The target was a bacterial nucleotide pyrophosphohydrolase.

Target sequence: MTLEEYQKQVDNWAQTLEKPYWSPLSQMARLIEEVGELARIYNHKYGDKVKKPSESPDDIEDEMGDILFDLMCMANVEGVSLSKAMNKVINKSLTRDKDRFKKKTKD

Starting minibinder sequence: GVLEQADKILEAFMALPGVPPSTKALFKSLYDIIKRFAELEPDPEDQKNIARSFKNLGGTYADMYGMDDEFEEKLEALN

Predicted starting complex, target first:
């Protein structure tokens, strides 16, 4: 499934709700919350935090999915194509910084 | 209201003895942003969502230092 198809799927689901999307500022506050949760998961996995016995298992995949979902909602409200945005970022990296990052050798 | 709830969330977080000064400074910076969002937001339900997200963030950062139960206790005492 492409990034455009995921954006459409999110919009199709959102349109089944009484209020499809939160306001822009409330959605941004939610994104900040989700990034904070990802930070907690990373601190648990790579830092010095030990989970309490009563805590649920962390799932980095679920939290990354939540962040992407929030970004797709924001993109749908703003009329932004995340596919085009990613193409711009990738093309900028390939043209400005082409020797900055070590590439894998081909077989 | 919602603005007063954001103030209480900050107060509870700043009172946590196990949270480093650098983390408290970060949370204060986020409070400044969040409170501005709440001030600009006209819809009461969206205002509640902003406050809920800020509370959840406070709990998450408190948990990094084992202070999540104390954060909830201090916040409840202010309500």
């Amino acid at each position: 499934m492409t990034l455009e198809e995921y954006q459409k799927q999110v919009d199709n689901w959102a349109q089944t709700l009484e209020k499809p999307y939160w306001s822009p500022l409330s959605q941004m506050a939610r994104l900040i919350e989700e990034v904070g949760e990802l930070a907690r998961i990373y601190n648990h996995k790579y830092g010095d935090k030990v989970k309490k016995p009563s805590e649920s298992p962390d799932d980095i995949e679920d939290e990354m999915g939540d962040i992407l979902f929030d970004l797709m909602c924001m993109a749908n409200v703003e009329g932004v194509s995340l596919s085009k945005a990613m193409n711009k970022v990738i093309n900028k990296s390939l043209t400005r910084d082409k020797d900055r990052f070590k590439k894998k050798t081909k077989d | 209201g919602v603005l007063e709830q954001a103030d209480k969330i900050l107060e509870a977080f700043m009172a946590l003895p196990g949270v480093p000064p650098s983390t408290k400074a970060l949370f204060k910076s986020l409070y400044d942003i969040i409170k501005r969002f709440a001030e600009l937001e006209p819809d009461p339900e969206d205002q509640k969502n902003i406050a809920r997200s800020f509370k959840n963030l406070g709990g998450t950062y408190a948990d990094m230092y084992g202070m999540d139960d104390e954060f909830e206790e201090k916040l409840e005492a202010l309500n």

All structures and binding outcomes described here were computed, and none was measured experimentally.

The first mutant was N49→Y/D69→E, with the starting design as the template. Binder N49 had rested on target W22, while D69 had no lasting target contact. So modified, the binder was predicted to bind about as before, and the template was kept. Y49 still lay against W22, suggesting that a larger side chain fitted but added little.

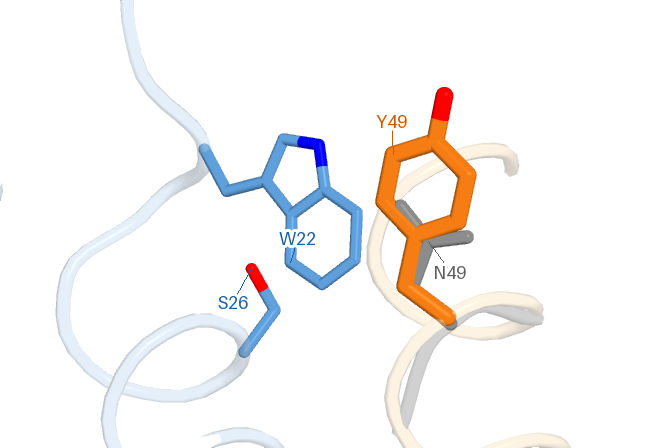
Binder N49→Y beside target W22 and S26, with the old side chain gray, the new one orange and target residues blue. Only one of the repeated predictions is pictured each time, with dashes for its possible hydrogen bonds; the discussion ignores those that don't recur across predictions.

S53→H/T60→H altered binder helix 3, where S53 had touched target A29 and hydrogen-bonded to E33, and T60 had touched target R40 and hydrogen-bonded to E37. Carrying both histidines, the binder formed a stronger predicted interaction and became the template. In a shifted pose, H53 met target W22 and E33 and hydrogen-bonded to R30, while H60 kept the threonine's partners. Binder T23, L30 and I33 also gained contacts. Histidine may have helped by combining hydrogen bonding with a broader surface, though neither mutation was tested alone.

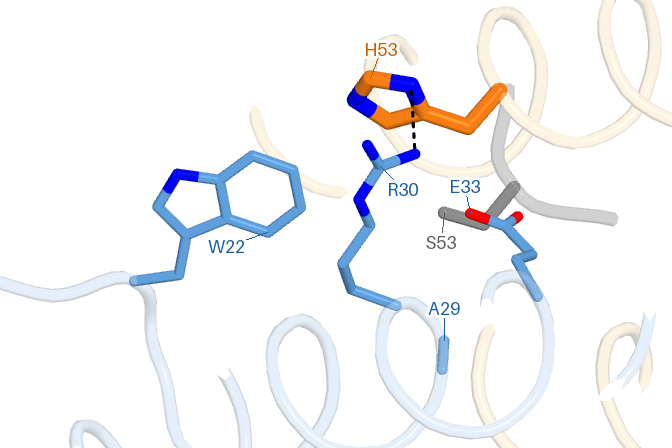
Binder S53→H with target W22, A29, R30 and E33.

E41→W/M64→E replaced a binder loop glutamate hydrogen-bonded to target S23 and S26, and a methionine lying against target R40 and H44. Predicted affinity fell. W41 leaned on target S23 and L25 without the S23 hydrogen bond. E64 formed a salt bridge with target R40 but also approached target E55, so repulsion or the lost bond may have outweighed the gains.

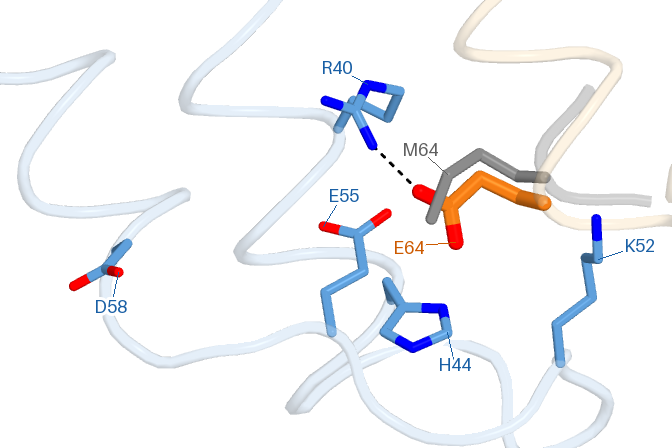
Binder M64→E with target R40, H44, K52 and E55.

L57→K/Y61→F replaced a leucine touching target G36 and E37 and a tyrosine hydrogen-bonded to the target backbone at G36 and R40. The mutant was predicted to bind far less readily and could not be placed reliably. Burying a charged lysine beside G36 may have been costly, but no contacts were available to confirm this.

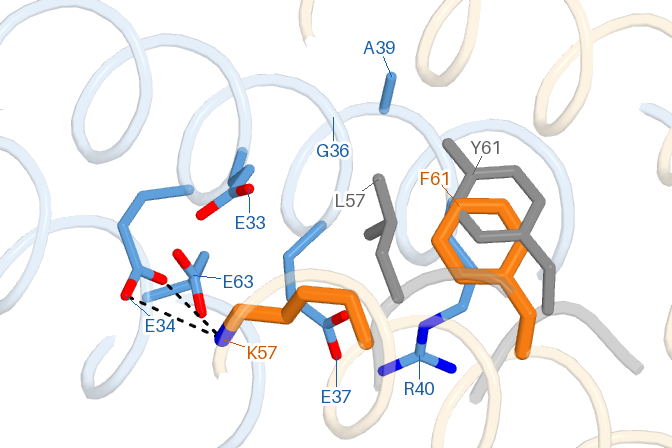
Binder L57→K/Y61→F with target E33, G36, E37 and R40.

T23→D/I33→M changed binder helix 2, where T23 had hydrogen-bonded to target N43 and I33 had touched target I32. The modelled interaction was weaker than the template's. The pose moved, and M33 stayed on I32, but D23 only grazed target R40 and N43. The shift also parted binder H53 from target W22, which may have contributed.

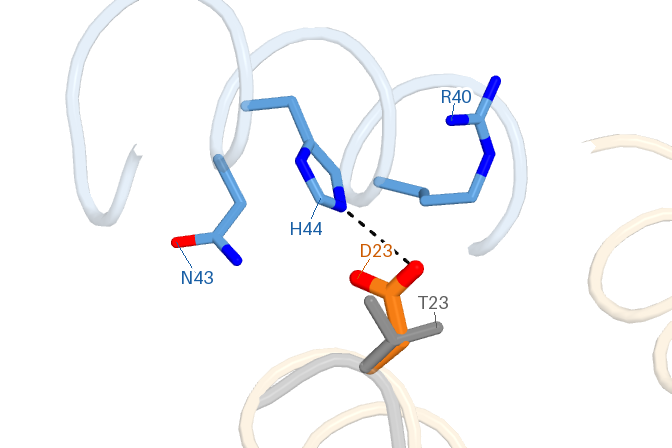
Binder T23→D with target R40, N43 and H44, the old binder superimposed on the new pose.

T23→V/E41→Q altered the binder's hydrogen-bonding partners for target N43 and for target S23 and S26, respectively. Computed affinity dropped. V23 made no stable contact, while Q41 kept the S23 bond and touched target L25. As the pose shifted, binder I33 and I34 left target I32, so lost packing may have added to the cost of lost hydrogen bonds.

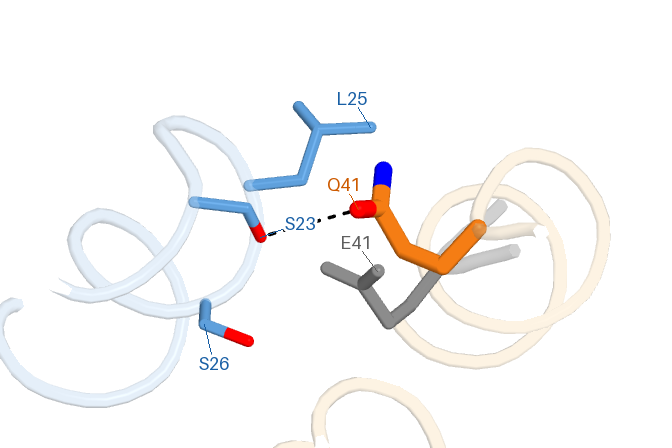
Binder E41→Q with target S23, L25 and S26.

L30→S/L57→F replaced binder leucines that both touched target G36, with L57 also reaching target E37. This mutant was expected to bind less readily. S30 lost contact, and F57 spread across target I32, E33 and G36 in an altered pose. The ring may have displaced binder helix 2, whose I33 and I34 no longer reached target I32, or serine may have loosened the binder's own packing.

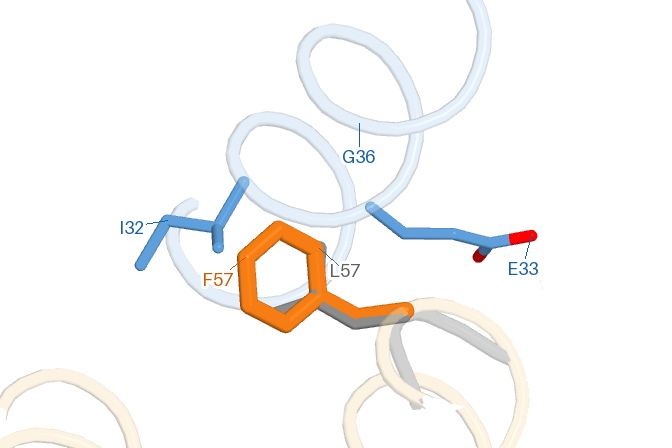
Binder L57→F with target I32, E33 and G36, the old binder superimposed on the new pose.

L26→I/F37→I changed binder helix 2, where L26 had brushed target A39 and N43, and F37 had rested on target L25 and M28. The predicted interaction roughly matched that of the template, which was retained. I26 lay against N43, and I37 kept both of the ring's partners while adding target A29. This nonpolar patch apparently accepted a branched aliphatic side chain in place of an aromatic one.

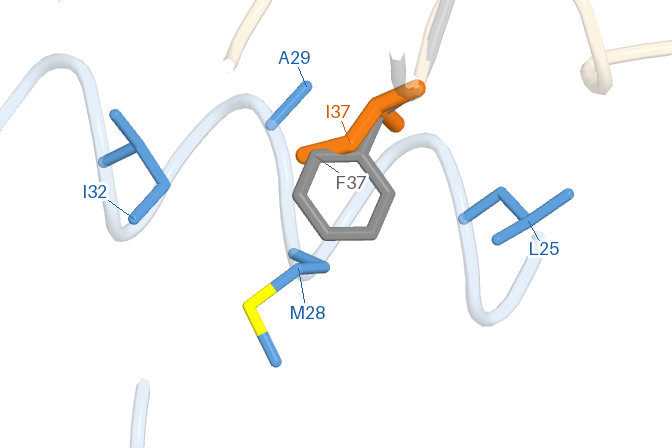
Binder F37→I with target L25, M28, A29 and I32.

L10→N/I34→F combined mutations at binder L10, which had no lasting target contact, and I34, which lay against target I32 and E33. Predicted affinity rose, and the mutant became the template. F34 covered target A29 and I32, and the binder resettled, bringing its L40 onto target L25 and its D46 onto target S23 while its T23, L30 and I33 lost contacts. The aromatic ring plausibly suited this nonpolar surface, although an indirect effect of N10 could not be excluded.

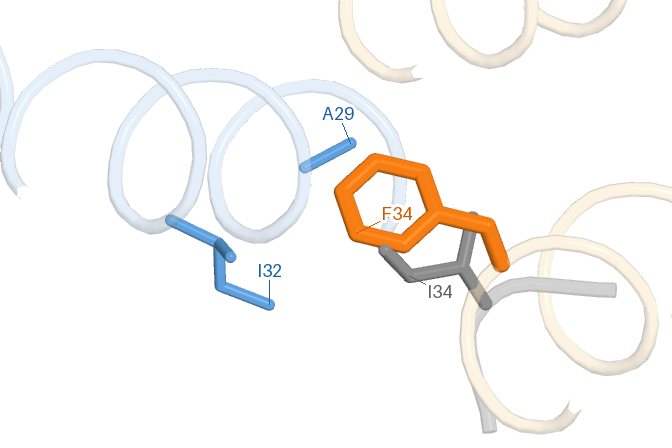
Binder I34→F with target A29 and I32, the old binder superimposed on the new pose.

D46→E/G59→K altered binder helix 3. D46 had formed a salt bridge with target K19, touched target W22 and S26, and hydrogen-bonded to both the backbone and side chain of target S23, whereas G59 had no regular partner. The mutant was predicted to bind far less readily. E46 kept the salt bridge but exchanged the S23 bonds for one to S26, and K59 found no stable contact. Binder F37, L40 and I50 all left target L25 as the pose moved, suggesting that the longer acid fitted poorly, though K59 may also have mattered.

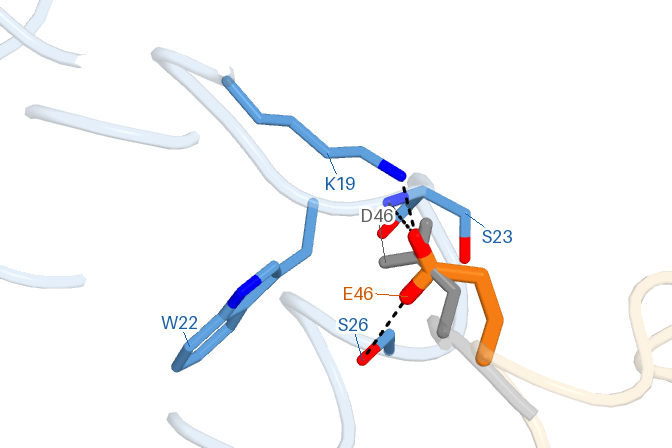
Binder D46→E with target K19, W22, S23 and S26.

N49→A/N56→A shortened two asparagines of binder helix 3. N49 had touched target W22 and hydrogen-bonded to S26, and N56 had touched target E33. The computed interaction was about equal to the template's, and the mutations were not carried forward. The alanines still reached W22 and E33, implying that neither amide was essential.

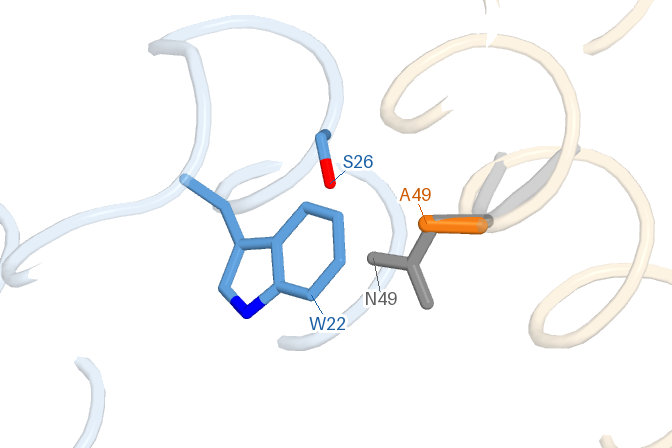
Binder N49→A with target W22 and S26.

D46→T/L57→H replaced the binder aspartate bonded to target K19 and S23 and the leucine that now rested on target E33. Modelled affinity fell sharply, and no dependable binding arrangement emerged. Threonine could not have supplied the salt bridge, a plausible cause, but its effect could not be separated from that of the more polar H57.

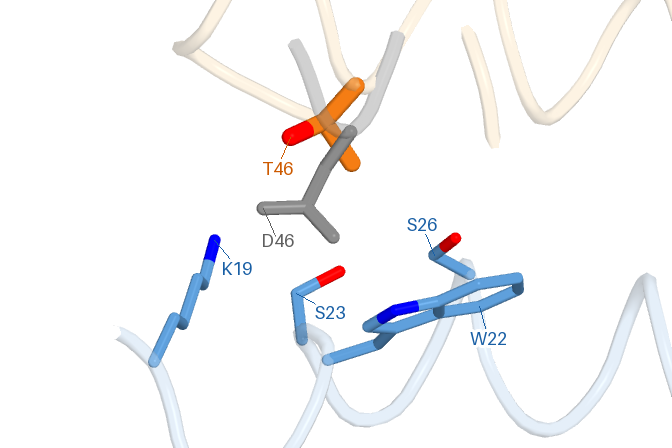
Binder D46→T with target K19, W22, S23 and S26.

L40→T/N49→L changed binder L40, which had touched target L25, and N49, the partner of target W22 and S26. The binder was then expected to bind much less readily. T40 and L49 stayed on L25 and W22, respectively, but hydrogen bonds to target S23, S26 and K49 disappeared. Because the alanine mutant had tolerated losing the S26 bond, poorer nonpolar coverage by T40 or disturbance of binder D46 seemed likelier causes, although the contacts did not fully explain so large a loss.

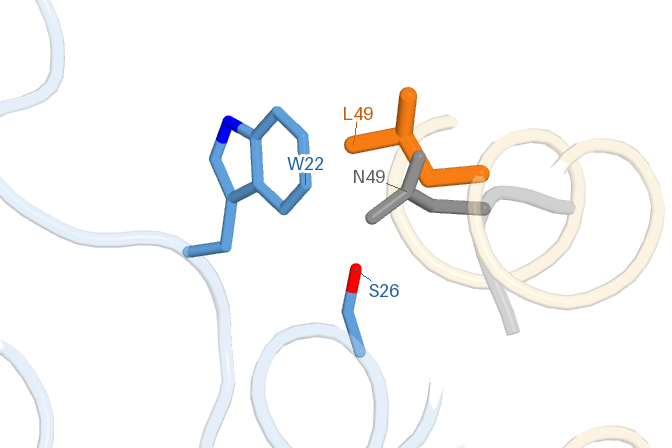
Binder N49→L with target W22 and S26.

L30→F/I50→M replaced a binder leucine that had skimmed target I32 and an isoleucine seated against target L25, S26 and A29. Carrying this pair, the binder formed a weaker predicted interaction than the template. F30 settled on I32, but M50 no longer reached A29, and binder D46 lost a hydrogen bond to target S23. Branched isoleucine may have filled this site better than flexible methionine, or F30 may have crowded its neighbors.

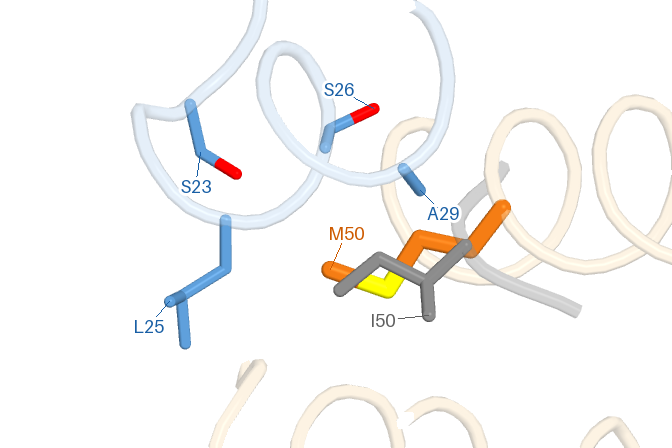
Binder I50→M with target S23, L25, S26 and A29.

L57→F/H60→V altered binder L57, which had touched target E33, and H60, which had hydrogen-bonded to target E33 and E37 while touching G36 and R40. Computed affinity decreased. F57 again spanned target I32, E33 and G36, and V60 kept most of the histidine's packing but neither hydrogen bond. Depriving the glutamates of a polar partner was probably costly, although F57 had now appeared in two unfavorable mutants.

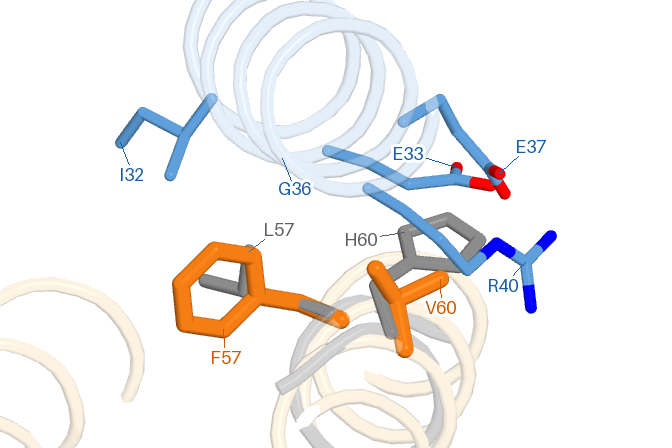
Binder L57→F/H60→V with target I32, E33, G36, E37 and R40.

E41→D/D46→R changed two binder acids that had hydrogen-bonded to target S23, with D46 also pairing with target K19. The mutant was predicted to bind far less readily, and its position on the target was uncertain. Arginine would have brought bulk and a like charge toward K19, and the shorter D41 might have fallen short of S23, but neither idea could be checked against contacts.

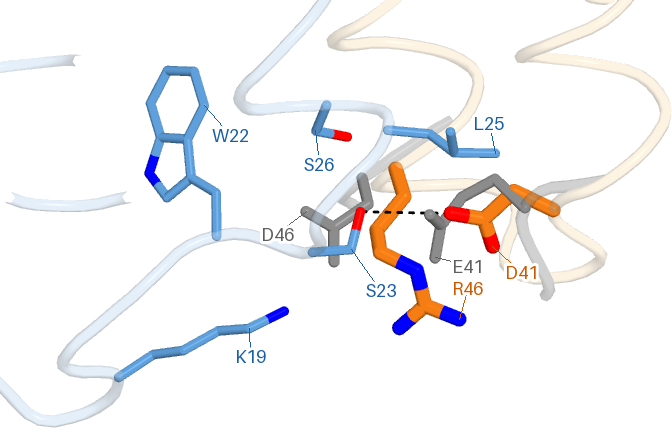
Binder E41→D/D46→R with target K19, W22, S23, L25 and S26.

E41→M/E45→I placed nonpolar side chains at binder E41, which had hydrogen-bonded to target S23, and E45, which had leaned on target W22. The modelled interaction was much weaker than the template's, with no reliable structure for the complex. Methionine was unlikely to preserve the S23 bond, and removing two negative charges may have reduced attraction to the target loop bearing K19.

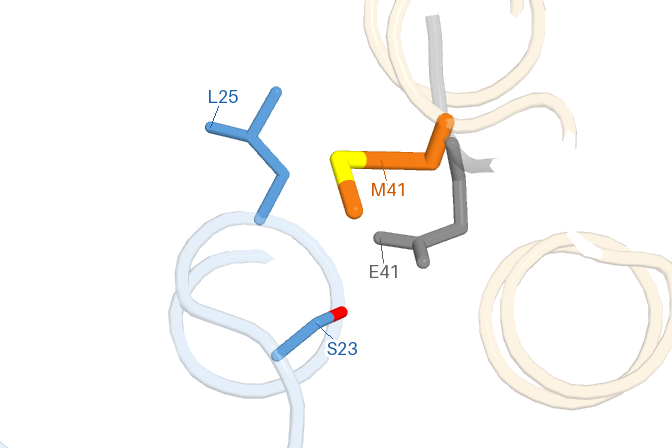
Binder E41→M with target S23 and L25.

H53→D/H60→T replaced both introduced histidines. Binder H53 had touched target A29 and R30 and hydrogen-bonded to E33, while H60 had bonded to target E33 and E37. Predicted affinity dropped steeply. D53 placed a negative charge close to E33, and T60 kept the E37 bond but not the one to E33. Repulsion at this acidic stretch of the target was a likely cause, perhaps compounded by the lost bonds.

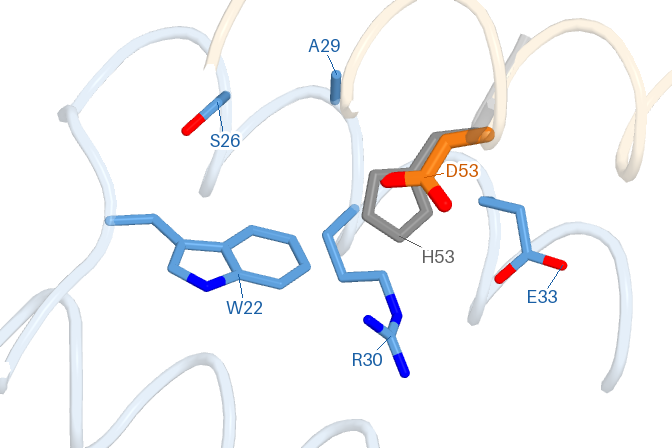
Binder H53→D with target A29, R30 and E33.

A6→I/Y61→F changed binder A6, in helix 1 and without a lasting target contact, and Y61, which by then only grazed target G36. The binder was predicted to bind more readily and became the template. I6 made no stable contact and F61 still only grazed G36, so the contacts did not explain the gain. Better packing within the binder was one possibility.

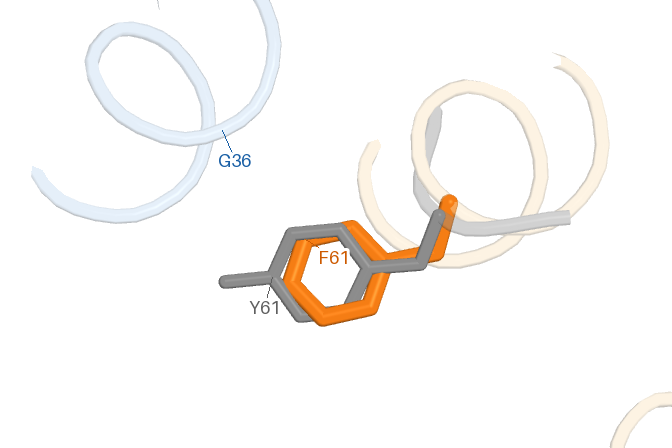
Binder Y61→F with target G36.

This mutant was the best design overall. It carried A6→I/L10→N/I34→F/S53→H/T60→H/Y61→F and was predicted to bind far better than the starting design, through a confidently modelled interface.

Final minibinder sequence: GVLEQIDKINEAFMALPGVPPSTKALFKSLYDIFKRFAELEPDPEDQKNIARHFKNLGGHFADMYGMDDEFEEKLEALN

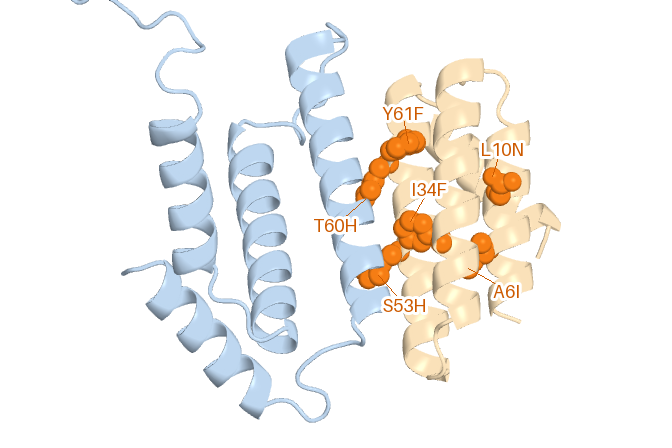
The final complex, with the target pale blue, the binder pale orange and side chains that differ from the start as orange spheres.

The predictions favored a binder that covered target L25, M28, A29 and I32 with nonpolar side chains, here F34, F37, L40 and I50, and flanked them with polar contacts. On one side, they favored a short acid at binder position 46 for target K19 and S23, and glutamate at 41 for S23. On the other, they favored histidines at 53 and 60 for target E33 and E37, leucine at 57, and methionine at 64 against target R40 and N43. Binder D63, never varied, formed salt bridges with target R40 and K52. Binder positions 49 and 56 tolerated alanine, and 37 tolerated isoleucine. Although paired mutations left individual effects uncertain, the predictions argued against replacing binder D46 or E41, putting acids near target E33 or E55, making position 40 polar or 60 nonpolar, and placing charged, polar or aromatic side chains at 57.